# Fitting a minibinder to ribosomal protein bS6

How does a helical protein grip a surface that mixes greasy side chains, aromatic rings and positive charge? That is the problem posed by small ribosomal subunit protein bS6 from Chloroflexota, where the site spans several strands and neighbouring loops. Covering nonpolar surface is generally favorable, but any polar group stripped of water along the way needs a new partner.

The target sequence is: MRDYELVAIISPEVDEEGMSKIVEKVTQSINSRGGAVEEIKDWGKRRLAYPVRKFMDAEYIVARFKLMPKAIKELEREIGASGDILRYLVVNVSG

The starting minibinder, 82 residues long, is: SLEAYRESFAGGLTAYESALAIIVNIRSSGGEDISPERAKELDEKIEKFLENPSIAEELLEVAEKIFEENEKRREERRRAEQ

Each mutant in this ranked series is made from the best design so far, the incumbent, and compared with it. All structures and binding effects are computed rather than measured, so they may be mistaken.

## Around the target's R47 to Y50 stretch

Is N25I with R74F predicted to strengthen binding? No, it probably weakens it. The binder's N25, on helix 2, hydrogen bonds to the backbone of target A49 and Y50, while its R74 rests on target M56, near the like charge of R47. Isoleucine's side chain cannot make those bonds, a plausible cost, but the mutant has no reliable structure and either change could be responsible.

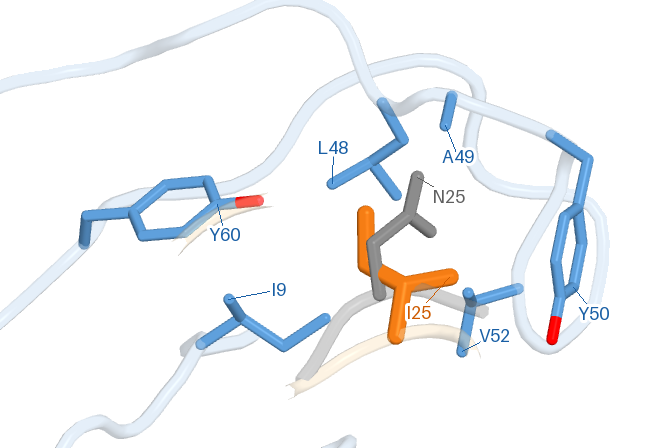
N25I beside target L48, A49 and Y50, with the old side chain gray, the new one orange and target residues blue. The close-ups each come from a single predicted structure, whose polar contacts are dashed; a bond that most other predictions lack is treated as absent in the text.

If the binder carried D33H and F67L, would its computed binding get stronger? No, it is predicted to weaken sharply. The binder's loop residue D33 lies against target Y50, and its F67, on helix 4, only grazes target R47 and A49. The mutant cannot be placed with confidence, and these modest contacts do not explain so large a drop.

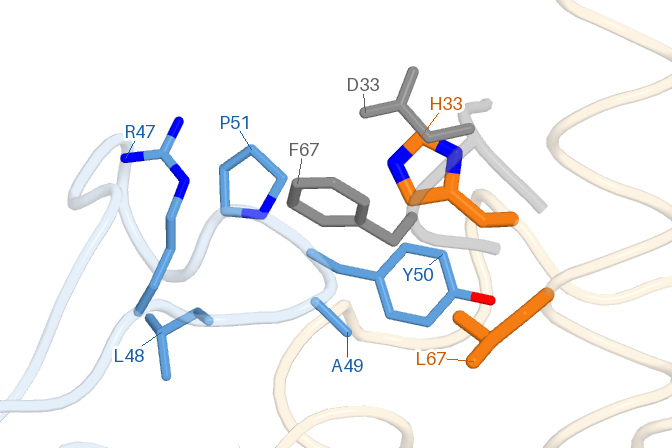
D33H and F67L with the target stretch from R47 to P51.

Is the A21M and F67R mutant predicted to bind more weakly than the incumbent, or more strongly? More weakly, most likely. The binder's small A21 sits against target Y60 and hydrogen bonds to it through the backbone. Methionine may crowd that spot, and arginine may bring unwelcome charge toward target R47, though no dependable pose confirms either idea.

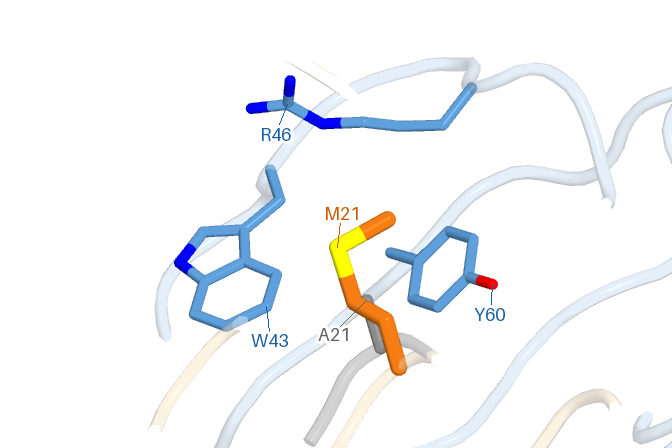
A21M near target W43, R46 and Y60.

Should we worry that A21K with E71Q might wreck binding? Yes, it is predicted to get much worse. Lysine puts a long, charged chain where alanine meets target Y60, and glutamine removes the charge behind binder E71's salt bridge to target R47. No convincing complex emerges, and the two effects cannot be separated.

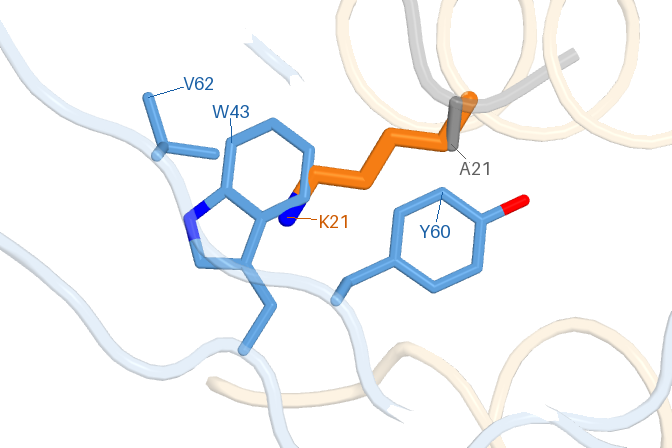
A21K laid onto the earlier design's pose, near target W43, Y60 and V62.

Are F9E and E17V expected to tighten binding? No, they probably loosen it. The binder's F9, on helix 1, covers target L48, and its E17 leans on target W43. Glutamate is a poor partner for leucine, and valine may be too short to reach the tryptophan, but the mutant's placement is uncertain.

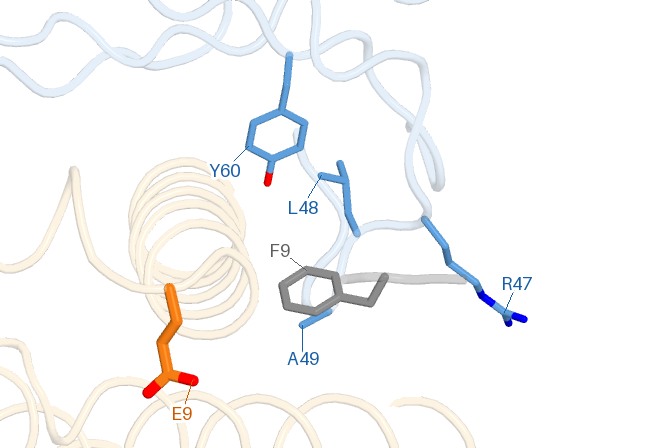
F9E laid onto the earlier design's pose, beside target R47, L48, A49 and Y60.

With I34V and E71W, would the binder be expected to hold on more tightly? No, predicted binding stays about the same, and the starting design remains the incumbent. Shortening binder I34 leaves it just brushing target Y50, and tryptophan at 71 gives up the salt bridge to target R47 without finding a lasting partner. Neither contact seems essential.

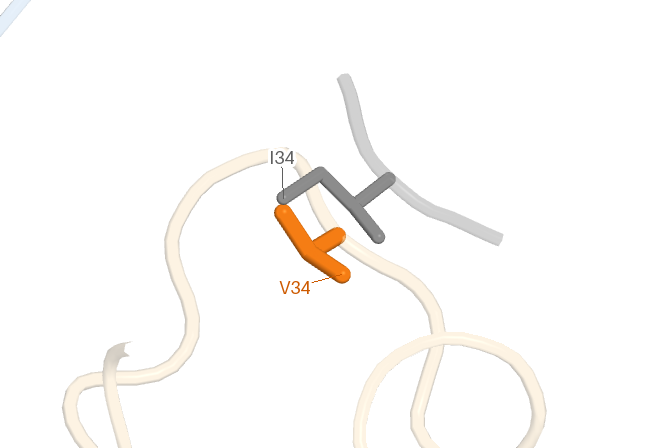
I34V, with the old binder laid onto the new pose and no target residue close enough to draw.

## Helix 2 against the strands

Is the S28A mutant predicted to bind more weakly or more strongly? More strongly, most likely, and it becomes the incumbent. Serine has no steady partner here, whereas alanine nestles against target V52 and R87, suggesting that this spot prefers a methyl group to a hydroxyl.

Other contacts shift too. Binder R27 gains a backbone hydrogen bond to target R87, and binder L20 and I22 reach target V91 and Y50. Meanwhile the binder's E71 loses its salt bridge, and its D33 and R74 leave target Y50 and M56.

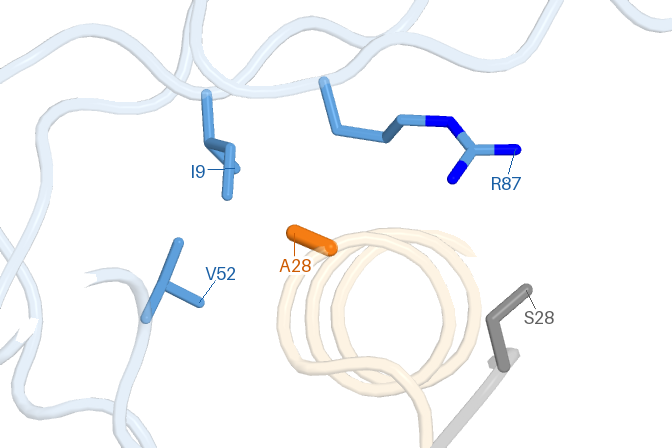
S28A near target I9, V52 and R87, with the old binder laid onto the new pose.

Is there reason to fear L20V with I26V? Yes, binding is predicted to suffer badly. Binder L20 reaches target V7 and V91, and binder I26 touches target Y50. Both changes keep the nonpolar character but remove a carbon, so lost reach is a reasonable guess, although the mutant has no trustworthy pose.

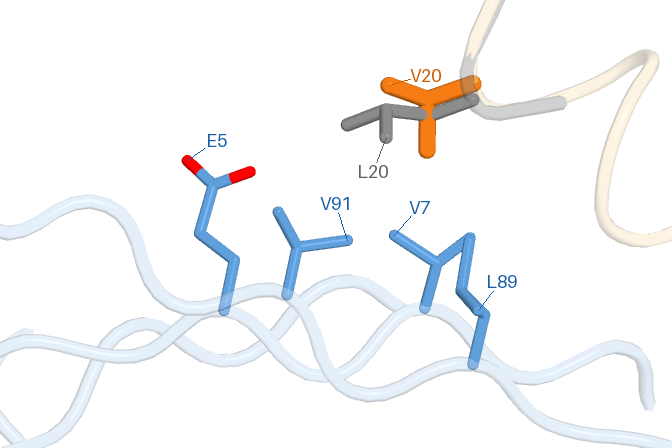
L20V among target E5, V7, L89 and V91.

## The helices flanking target A49 and Y50

Is I66A with F67S expected to strengthen binding? Yes, likely, and both changes carry forward. On helix 4, alanine gives up most of I66's contact with target Y50. Serine, however, replaces a ring that has no steady target contact in the incumbent. It hydrogen bonds to the backbone of target A49, and meets Y50 through both packing and a backbone hydrogen bond.

Binder A63 also gains a backbone bond to target Y50, and binder R74 reaches target P51. Together, the smaller side chains may let the helix settle closer to the target loop.

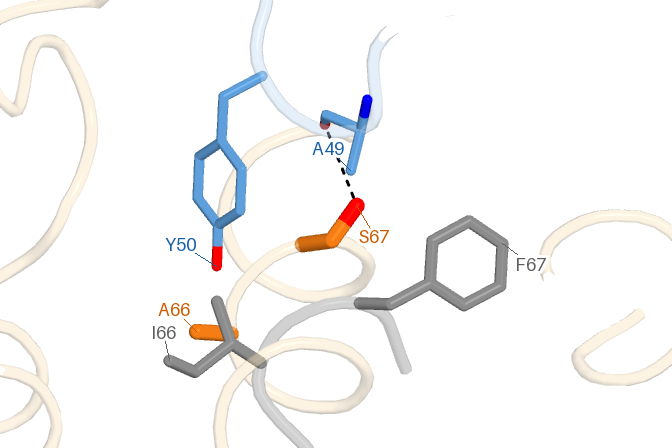
F67S and I66A beside target A49 and Y50.

If the binder carried Y5F, would modelled binding improve? No, it is expected to weaken instead. The binder's Y5 rests on target A49, while phenylalanine merely skims target R47. Binder F9 and G11 also lose their backbone hydrogen bonds to target R46, and F9 leaves target L48, so removing the hydroxyl may unsettle helix 1 in this setting.

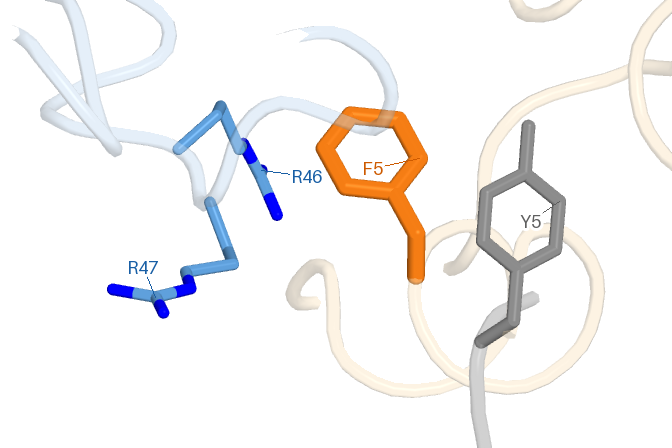
Y5F near target R46 and R47, with the old binder laid onto the new pose.

Is a mutant combining Y5F with S8R expected to bind more weakly than the incumbent, or more strongly? More strongly, most likely, and the pair is kept. This time binder F5 stays on target A49, and binder F9 spreads onto target R47 and A49, though it loses its bond to R46 and its contact with Y60.

Since Y5F alone fares worse, S8R appears to make the difference. Its own contact does not explain why: a serine at the fringe becomes a positive charge near target R47. The benefit may be indirect, through the seating of helix 1.

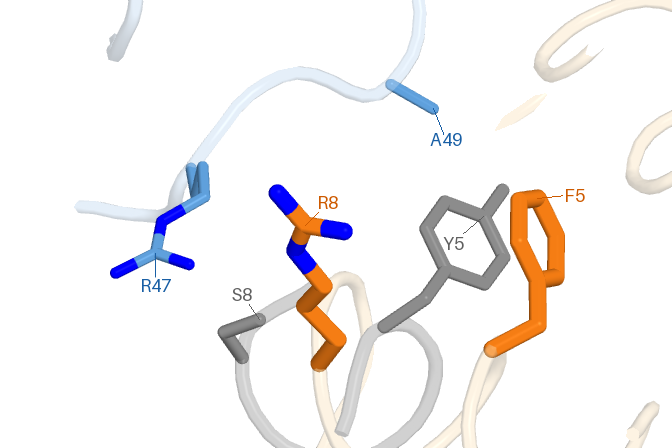
Y5F and S8R beside target R47 and A49.

Should we worry about E7Y with I26Y? No, they should enhance predicted binding, and both join the incumbent. Binder position 7 has no steady target contact before or after. Y26 meets target Y50 as isoleucine does, perhaps offering a broader, aromatic surface, while binder A21 and S67 lose backbone bonds to target Y60 and Y50. Neither change can be credited alone.

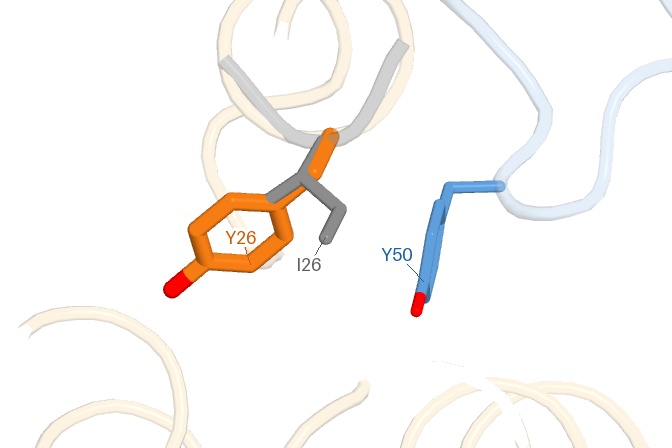
I26Y next to target Y50.

Are F9Y and A63L predicted to strengthen binding? No, they are probably neutral, and neither is kept. Tyrosine covers the same target R47, L48 and A49 as phenylalanine, suggesting that either ring serves. Leucine keeps position 63's backbone bond to target Y50 and adds packing there, with no evident net benefit.

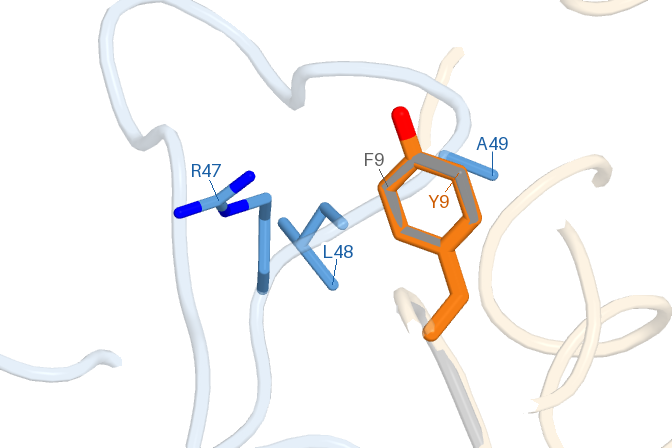
F9Y against target R47, L48 and A49.

## Across the strands and the adjoining loop

If the binder carried I23L, would its predicted grip get stronger? No, modelled binding stays about level, so I23 remains. Both isomers lie against target L89, which seems indifferent to their branching. Binder A21 regains its backbone bond to target Y60, while binder R27 comes near the like charge of target R87.

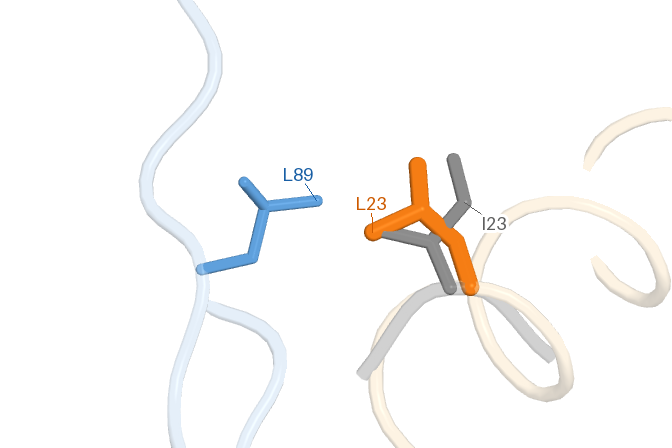
I23L beside target L89.

Is the Y16N and A21F mutant predicted to bind more weakly or more strongly? Far more weakly, most likely. Binder Y16 only brushes target E5, V91 and V93, but binder A21 is tucked against target W43 and Y60. The mutant has no credible pose. Crowding would fit all the larger residues tried at 21, though each comes with a second change.

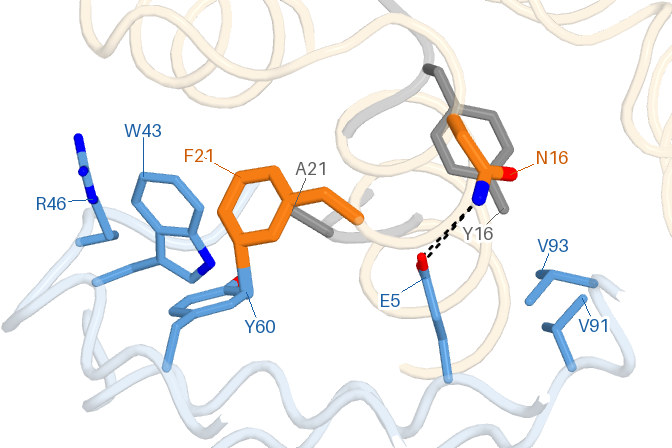
A21F and Y16N with target residues including W43, Y60, E5 and V91.

Is it fair to worry that F9E with N25G might ruin binding? Yes, a steep decline is predicted, with no well-defined complex. Glutamate removes the ring covering target R47 to A49, and glycine removes the amide that bonds to the backbone of target A49 and Y50. The pair plausibly releases the same stretch of target at both ends.

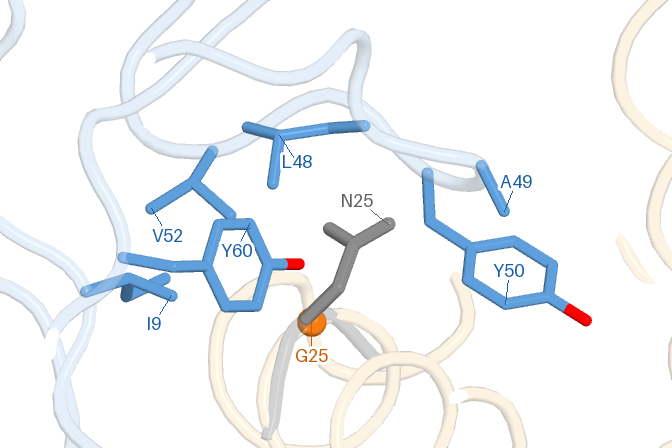
N25G amid target L48, A49, Y50, V52 and Y60.

Is V24I with L42Q expected to improve binding? No, it probably weakens it greatly. Binder V24 is surrounded by target I9, Y60, R87, Y88 and L89, where an extra carbon may not fit. Binder L42, on helix 3, hardly reaches target Y50, but a polar replacement could disturb the binder's own fold. No reliable structure distinguishes these explanations.

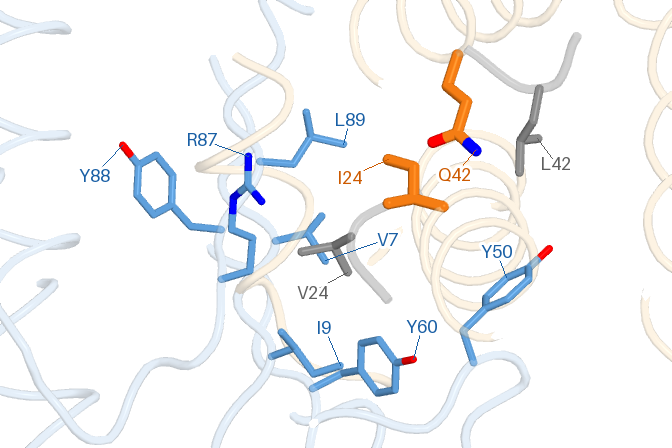
V24I and L42Q laid onto the earlier design's pose, with target I9, Y50, Y60 and R87 to L89.

With G11K and R27L, would computed binding get stronger? No, it is predicted to weaken. Lysine preserves the binder loop's backbone bond to target R46. Leucine still touches target R87 but loses the backbone bond to it, and binder F9 slips off target R47. Those losses may matter, as may replacing a flexible loop glycine.

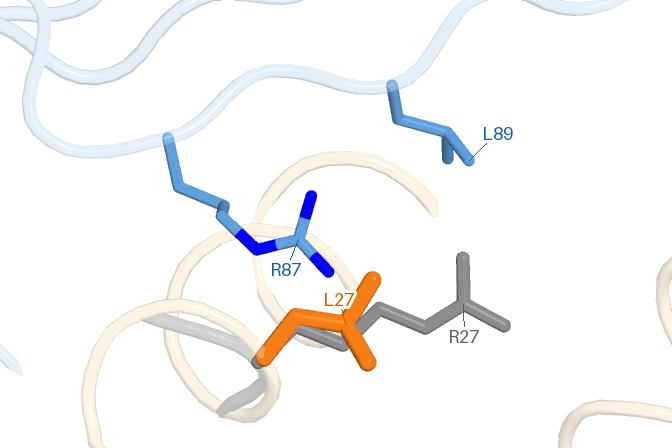
R27L beside target R87 and L89.

Is the F9I and S67M mutant expected to bind more weakly than the incumbent, or more strongly? More weakly, most likely. Isoleucine reaches only target A49, where the ring also covers R47 and L48. Methionine lies against target A49 and Y50 but lacks serine's hydrogen bond to the A49 backbone. Binder A21 and V24 also lose target W43 and L89, suggesting a poorer fit overall.

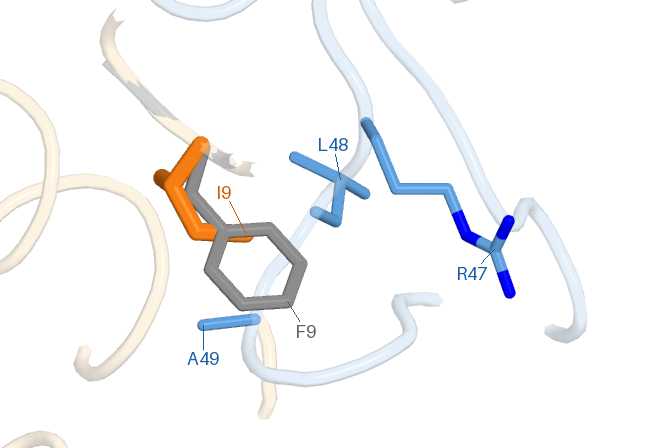
F9I near target R47, L48 and A49.

## The whole interface

The best design of the series carries Y5F, E7Y, S8R, I26Y, S28A, I66A and F67S, and is predicted to bind far better than the start.

Its sequence is: SLEAFRYRFAGGLTAYESALAIIVNYRASGGEDISPERAKELDEKIEKFLENPSIAEELLEVAEKASEENEKRREERRRAEQ

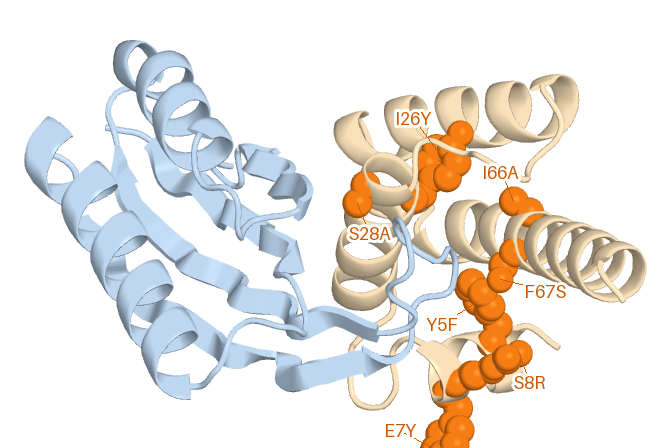
The final complex, with the target pale blue, the binder pale orange and side chains that differ from the start as orange spheres.

What does this target want from a binder? The predictions favor a closely fitted nonpolar face on helix 2. Binder L20 covers target V7, isoleucine or leucine at 23 meets target L89, and binder V24 sits among target I9, Y60 and R87 to L89. Alanine suits both position 21, against target W43 and Y60, and position 28, against target V52 and R87.

Along the target loop, they favor small polar side chains that bond to the backbone, as binder N25 and S67 do. Aromatic rings flank these, with phenylalanine or tyrosine at binder position 9 over target R47 to A49, and binder Y26 against target Y50. Charge pairing looks less important, since the best design has lost the salt bridge to target R47 and places its own R8 nearby.

The predictions argue against enlarging binder positions 21 or 24, shortening 20 or 26, removing the ring at 9, or giving up the hydrogen-bonding side chains at 25 and 67. These warnings all come from paired changes, so each is an inference about the individual position.